User: The target is an acyl-CoA N-acyltransferase from Massarineae, or possibly one domain of it.

Target: MPPPIPIGQLNLKASPTNAHHHRNTEMGIDILPLYQGKGYGGEAIRWGLNYAFKRAGLHKVRIRAFEWNEGAVRLYERIGFKHEGRERESLWHEGRFWDSIELGMIDREWWDMQKVNAEKEEREVVVDGNRI

Starting minibinder: MSDDDDDDDDDYILVNIIYLKDGKLGYGKYYVIVSEDDLFINPDDPDAAEKLAKNLEKFSKEFKNE

The two are predicted to dock like this:
């Protein structure tokens, strides 16, 4: 049987010692090109958010996207990250400068989404009737 | 001194390797590293995929030895 295939990495940057009380992290994710566009990035980010908010008890998760990477920006928006700003023209790509898109999510936003997701799962079970 | 929080004095990054098996994702253990240069993958680098693959190879070997 083939072993599990490593396809990407997810990282959480620790706060400096003088900022631990803010309970923030920055999340990064990289997926190998062959495995992109298949939903794996979104699933992994959701797993990382669960770790950050539920297990590690953090208040805020930050994430950055390249302006030219519209897929990542839309994915982060769909997951529930909110825009917090842009670092103007900090990135060189294909002959021009682009912005760094900054997004964030806070703990109450994540917990609210868990309530909504649980309610949708309950409705799905009730509608099916046969899946107890 | 702080209690047993042994990493209060250093900047560090927790890294998790994402695995695929039978169409399902799995997640390894977190590794502690002190350098963003070991993790950053510039998407414009023509060697970006190779560099990411090398990172994955490095950390997945440590996972398999668990």
């Amino acid at each position: 049987m083939p072993p599990p295939i490593p396809i990407g990495q997810l990282n959480l940057k620790a706060s400096p010692t003088n900022a631990h009380h803010h309970r923030n992290t920055e999340m990064g994710i990289d997926i190998l090109p062959l495995y992109q566009g298949k939903g794996y990035g979104g699933e992994a980010i959701r797993w990382g958010l669960n770790y950050a908010f539920k297990r590690a008890g953090l208040h805020k998760v930050r994430i950055r996207a390249f302006e030219w990477n519209e897929g990542a920006v839309r994915l982060y928006e769909r997951i529930g990250f909110k825009h917090e700003g842009r670092e103007r023209e900090s990135l060189w790509h294909e002959g021009r400068f682009w912005d760094s898109i900054e997004l964030g999510m806070i703990d109450r936003e994540w917990w609210d989404m868990q309530k909504v997701n649980a309610e949708k799962e309950e409705r799905e079970v009730v509608v099916d009737g046969n899946r107890i | 001194m702080s209690d047993d929080d042994d990493d209060d004095d250093d900047d560090y990054i927790l890294v998790n390797i994402i695995y695929l098996k039978d169409g399902k994702l799995g997640y390894g253990k977190y590794y502690v590293i002190v350098s963003e240069d070991d993790l950053f993958i510039n998407p414009d680098d023509p060697d970006a995929a190779e560099k990411l693959a090398k990172n994955l190879e490095k950390f997945s070997k440590e996972f398999k030895n668990e």

How does this design sit?

Advisor: The structures and all effects on binding here are computed, not measured. The binder's first strand pairs, backbone to backbone, with target residues from Ile5 to Ala14. Binder Ile18, Leu20, Leu25 and Tyr27 cover a surface that includes target Ile7, Tyr40, Ala44 and Trp47. From the binder's second helix, Leu52 and Leu56 rest against target Gln9 and Leu32.

User: What does Y19F/P43I do in the first round?

Advisor: Binder Tyr19 lies against target Pro4, Ile5 and Pro6, and Pro43 against target Phe66. The mutant is less likely to bind, by the model, so the start remains the reference, the design to beat. No reliable pose emerges to show whether the lost hydroxyl or the altered loop matters more.

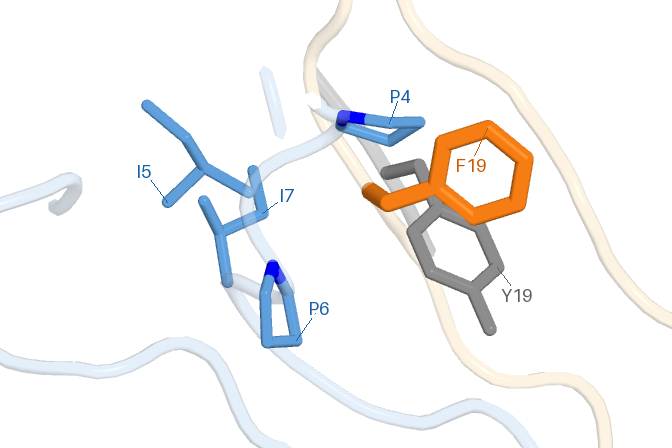
Y19F, with the old side chain gray, the new one orange, and target Pro4 to Ile7 blue. Only one of the repeated predictions is pictured each time, with dashes for its possible hydrogen bonds; a bond that most other predictions lack is treated as absent in the text.

User: And I13V/E36D?

Advisor: Binder Ile13 touches target Asn11, and Glu36 forms a salt bridge with target Lys13. The modelled interaction is essentially unchanged, and the reference stays. Val13 only grazes the target and Asp36 loses the bridge, suggesting that neither original contact contributes much.

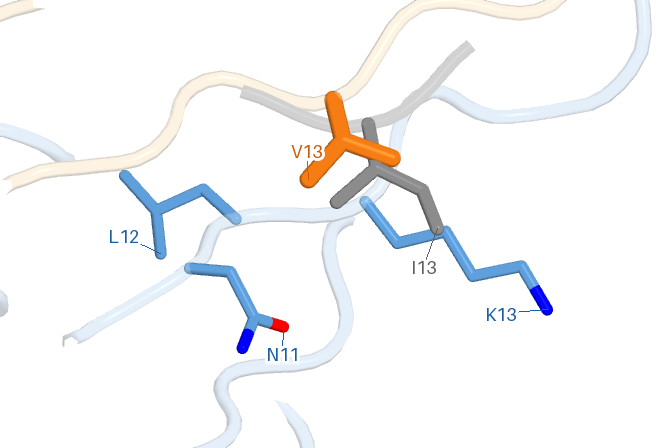
I13V beside target Asn11, Leu12 and Lys13.

User: What about D11Q/N16A?

Advisor: Binder Asp11 hardly reaches target Pro16, while Asn16 pairs with the backbone of target Leu10 and touches Trp47. This design is expected to be a much stronger binder and becomes the reference.

Ala16 keeps both contacts, but the strand pairing shifts. Binder Gln11 takes over from Tyr12 opposite target Ala14, and binder Ile13 and Val15 gain backbone hydrogen bonds to target Leu12 and Leu10, respectively. A small nonpolar residue beside the tryptophan, or the removal of a charge, may favor this alignment; the two mutations cannot be separated.

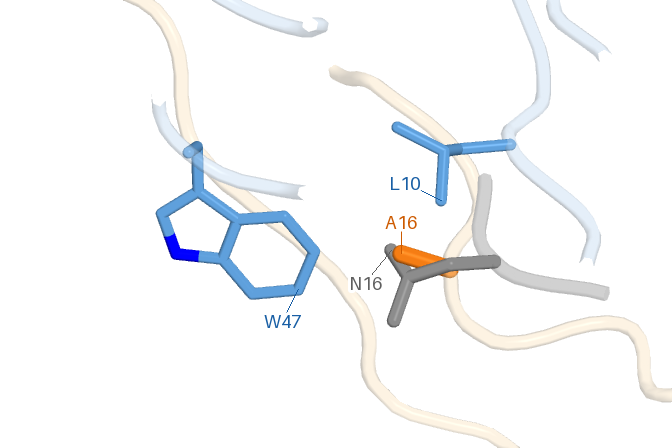
N16A next to target Leu10 and Trp47.

User: How does Y12R/D22N fare?

Advisor: Binder Tyr12 now rests on target Asn11 and Lys13, and Asp22 has no lasting contact. The pair is predicted to stabilize the complex and is carried forward. Arg12 hydrogen-bonds to target Asn11 and the Glu26 backbone, and forms a salt bridge with Glu26. These gains probably outweigh repulsion from nearby target Arg64. Binder Asn22 stays off the interface, though it could contribute indirectly.

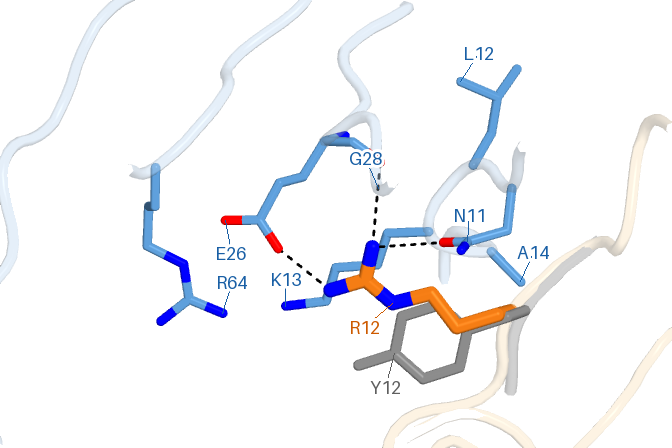
Y12R among target Asn11, Lys13, Glu26 and Arg64.

User: What happens with V15E/Y27H?

Advisor: Binder Val15 nestles among target Leu10, Leu12, Trp47 and Tyr51, and Tyr27 lies on target Ala44 and Trp47. The modelled interaction gets far weaker, with no dependable pose. Burying a carboxylate in this hydrophobic patch is probably costly, and histidine may cover it less well than tyrosine.

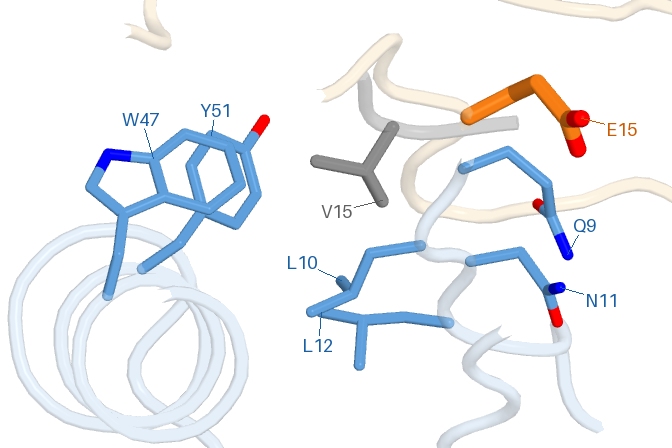
V15E with target Leu10, Leu12, Trp47 and Tyr51.

User: And I13M/L25A?

Advisor: Binder Ile13 pairs with target Leu12 and touches Ala14; binder Leu25 contacts target Tyr40 and Glu43. A weaker binder is expected. Met13 keeps the pairing and reaches target Tyr51, but Ala25 retains only Tyr40, and binder Ile18 loses target Ile29. The thinner packing may outweigh the gains, which include a hydrogen bond from binder Tyr27 to target Glu43.

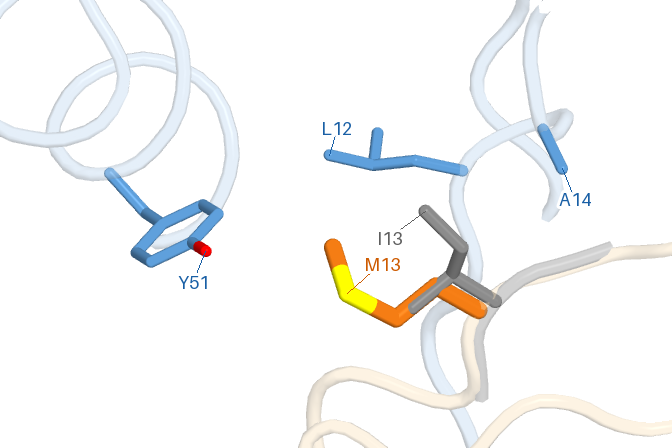
I13M near target Leu12, Ala14 and Tyr51.

User: What about I13R/A53V?

Advisor: Binder Ile13 again starts paired with target Leu12, and Ala53 just brushes target Leu32. These mutations are predicted to destabilize the complex. Arg13 lies against target Lys13, and Val53 grazes target Pro6. Binder Leu14 takes over the pairing with Leu12, while Gln11 and Arg12 lose their hydrogen bonds to target Ala14 and Asn11. The strand seems to slip back toward its starting alignment, which may explain the decline.

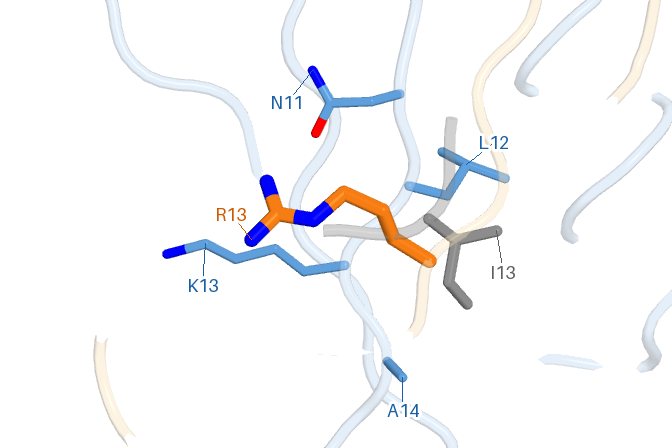
I13R alongside target Asn11 to Ala14.

User: What does V15S/Y19Q give?

Advisor: Binder Val15 fills the hydrophobic patch by target Trp47, and Tyr19 covers target Pro4 to Pro6. By the model, this variant is much less likely to bind. Ser15 leaves the patch to hydrogen-bond with target Asn11, Gln19 keeps only Pro4, and the strand slips again. Polar side chains appear to be poor substitutes on these nonpolar surfaces.

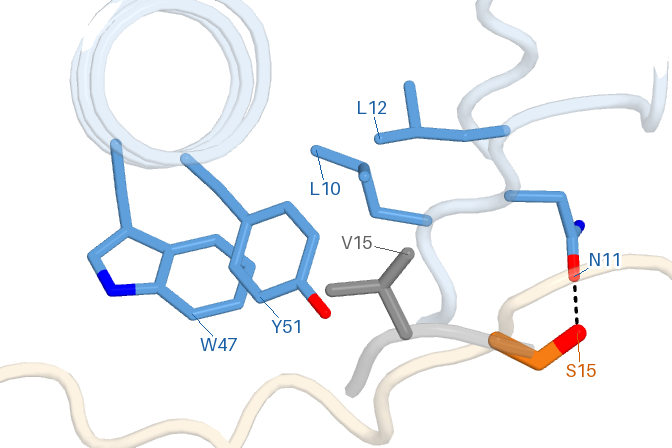
V15S with target Leu10, Asn11, Leu12, Trp47 and Tyr51.

User: And V15M/A16M?

Advisor: Binder Val15 and Ala16 both bond to the backbone of target Leu10 and touch Trp47. The modelled interaction weakens sharply. Met16 sits against those same residues, but Met15 turns toward target Gln9 and Asn11, and the earlier strand pairing returns. Being hydrophobic seems insufficient: the reference alignment probably needs compact side chains at one or both positions.

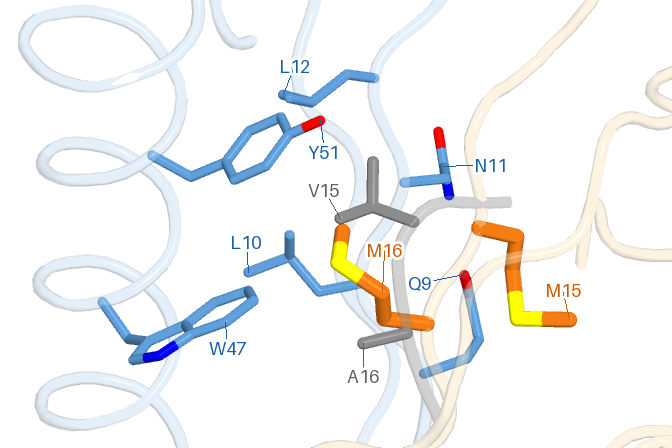
V15M/A16M with target Gln9 to Leu12, Trp47 and Tyr51.

User: How about I41V/F63L?

Advisor: In the reference, neither binder Ile41, in a loop, nor Phe63, in the second helix, holds a steady contact with the target. The design is more likely to bind, by the model, and becomes the reference. The new side chains also stay clear, while binder Leu14 and Leu39 pick up target Gln9, and Ala53 picks up target Leu32. The binder may settle differently, but contacts at the mutated sites do not explain the gain.

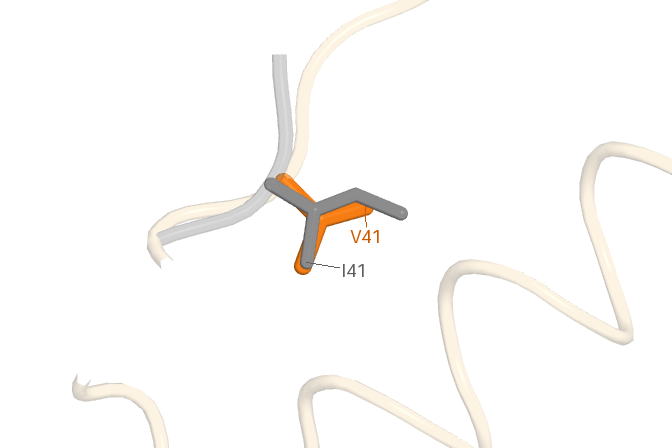
I41V, with no target residue near enough to draw.

User: What does L39Y/A49R do?

Advisor: Binder Leu39 rests on target Gln9 and Asn11, and Ala49 on target Pro33. The pair is predicted to destabilize the complex greatly. Neither new residue keeps a steady contact, and binder Lys29 and Tyr31 lose target Trp47 and Tyr51. The larger, more polar side chains may not fit where the originals sit.

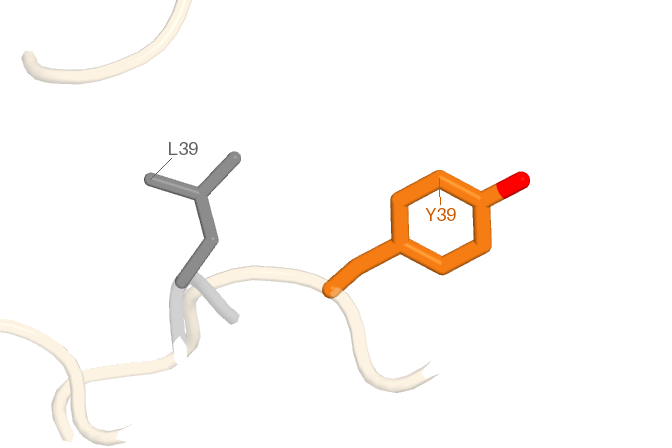
L39Y, with the old binder overlaid on the new pose and no target residue close enough to show.

User: And A49L/L56M?

Advisor: Binder Ala49 touches target Pro33, while Leu56 spans target Pro6 to Gln9 and Leu32. This is expected to be a far weaker binder. Leu49 occupies much of Leu56's former site, Met56 loses steady contact, and the strand slips. That suggests a displaced helix, which would disturb the wider interface.

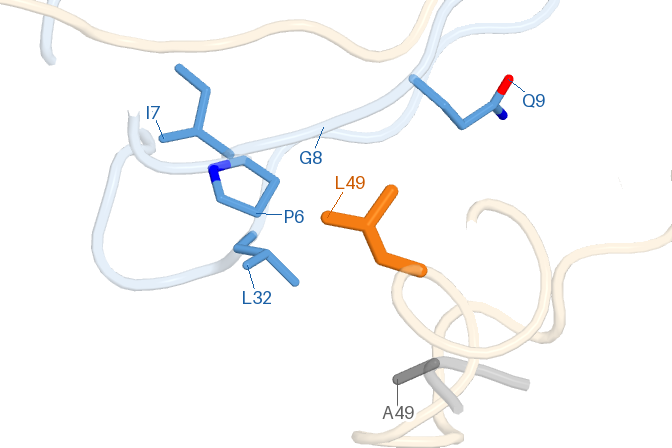
A49L near target Pro6 to Gln9 and Leu32, with the old binder overlaid on the new pose.

User: What about L20I/L39W?

Advisor: Binder Leu20 pairs with target Ile5 and contacts Ile7, Tyr35 and Tyr40; binder Leu39 lies on target Gln9 and Asn11. The modelled interaction becomes much weaker. Yet Ile20 keeps the same partners, Trp39 retains Gln9 while losing Asn11, and binder Ala53 leaves target Leu32. Tryptophan's bulk or isoleucine's branching might strain the fit, but these modest changes do not explain so large a drop.

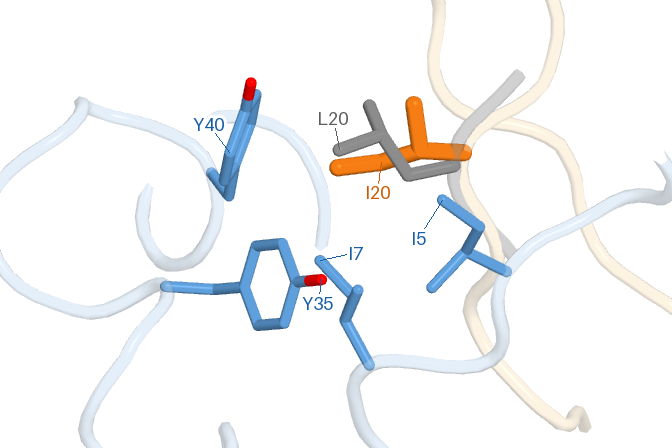
L20I among target Ile5, Ile7, Tyr35 and Tyr40.

User: How does I13V/A48F come out?

Advisor: Binder Ile13 bonds to the backbone of target Leu12, and Ala48 has no regular target partner. The model makes binding far less likely. Val13 trades that bond for contact with target Lys13, and Phe48 reaches target Pro33. I13V appears harmless in the second round, which points toward the bulky phenylalanine, but the strand is aligned differently there, so either mutation could be responsible.

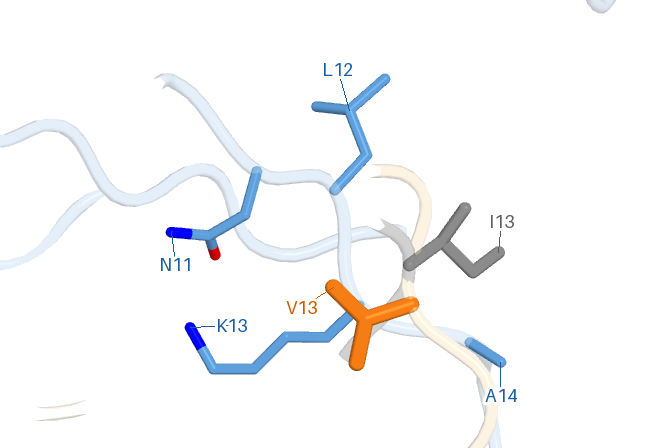
I13V beside target Asn11 to Ala14.

User: And I18P/L52F?

Advisor: Binder Ile18 makes backbone hydrogen bonds with target Ile7 and Gly8 and reaches Ile29 and Ala44. Binder Leu52 touches target Asp30 and Leu32. Severe destabilization of the complex is predicted, and the pose is uncertain. Proline lacks the amide hydrogen used in strand pairing, a plausible cause, though Phe52 may also crowd its site.

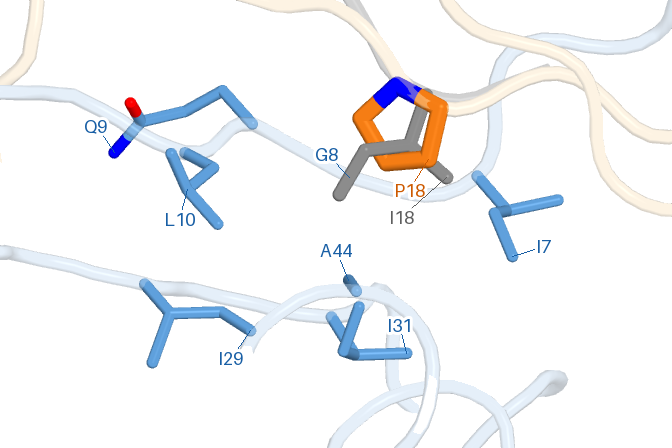
I18P with target Ile7, Gly8, Ile29 and Ala44.

User: What about I18P/A48F?

Advisor: Binder Ile18 starts with those same contacts, and Ala48 with nothing steady. A much weaker binder is again expected. Pro18 loses the hydrogen bond to target Gly8 and the contacts with Ile29 and Ala44, and the strand slips. Phe48 meets target Asp30 and Pro33, apparently without compensating.

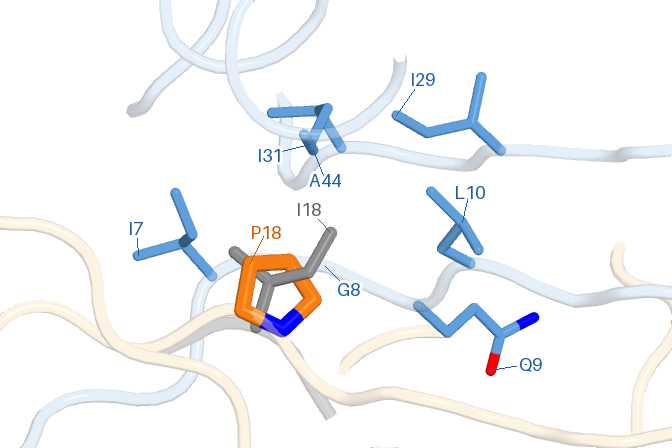
I18P facing target Ile7 to Leu10, Ile29 and Ala44.

User: And I13V/I18P?

Advisor: Both binder isoleucines pair with the target strand, Ile13 at Leu12 and Ile18 at Ile7 and Gly8. The modelled interaction gets far weaker. Val13 shifts to target Lys13, and Pro18 again loses the Gly8 bond and the reach to target Ile29 and Ala44. I18P is never tested alone, but similar outcomes with different partners suggest that proline is poorly tolerated here.

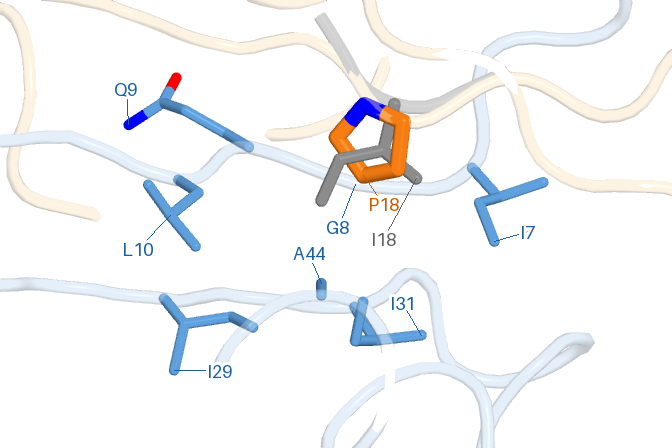
I18P near target Ile7, Gly8, Ile29, Ile31 and Ala44.

User: What does I13D/L14V do?

Advisor: Binder Ile13 pairs with target Leu12, and Leu14 touches target Gln9. This variant is much less likely to bind, by the model. Asp13 contacts target Lys13 and hydrogen-bonds to the Ala14 backbone, while binder Val14 pairs with target Leu12 and touches Tyr51. Binder Gln11 and Arg12 lose their bonds to target Ala14 and Asn11, so a slipped strand is again a likely cause.

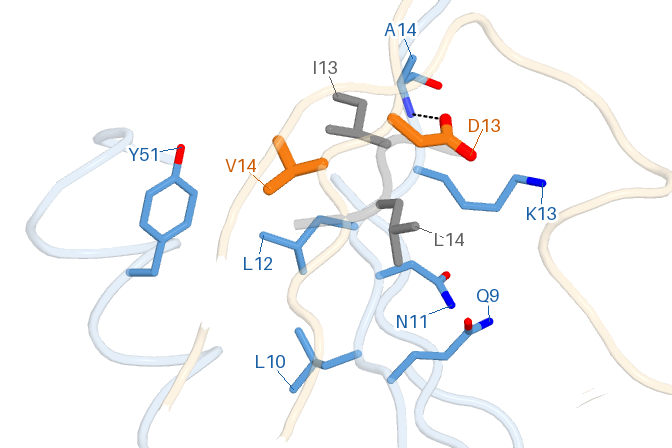
I13D/L14V with target Gln9 to Ala14 and Tyr51.

User: Which design is best overall?

Advisor: The one carrying D11Q/Y12R/N16A/D22N/I41V/F63L. It is expected to be a far stronger binder than the start, and its interface is predicted with confidence.

Its sequence: MSDDDDDDDDQRILVAIIYLKNGKLGYGKYYVIVSEDDLFVNPDDPDAAEKLAKNLEKFSKELKNE

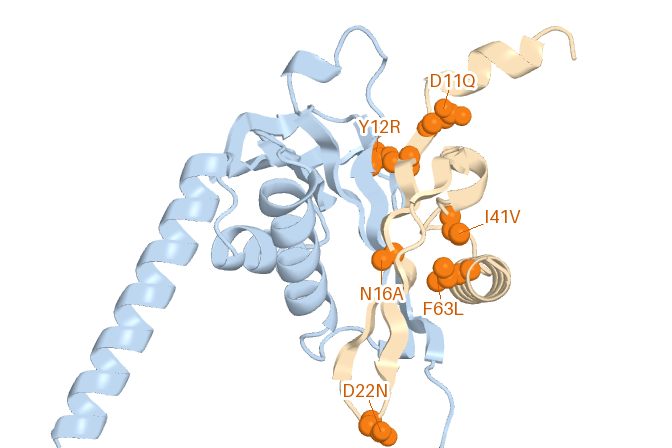
The whole final complex, target pale blue and binder pale orange, with side chains that differ from the start as orange spheres.

User: So what does this target want from a binder?

Advisor: The predictions favor a strand paired along target Ile5 to Ala14, with binder Gln11, Ile13 and Val15 opposite target Ala14, Leu12 and Leu10. They favor compact nonpolar residues at binder positions 15 and 16 beside target Trp47, and arginine at 12 reaching target Glu26. Binder Ile18 and Leu20 supply both backbone bonds and aliphatic packing, Tyr19 covers the target's prolines, and Leu25 and Tyr27 cover its helix. Elsewhere in the binder, they favor leucines at 39, 52 and 56 and small residues at 48 and 49.

They disfavor proline in the paired strand, polar or long side chains at 15, extra bulk at 39, 48 or 49, and replacements at 13 or 14 that shift the pairing. Because the mutations come in pairs, each single-position preference remains an inference.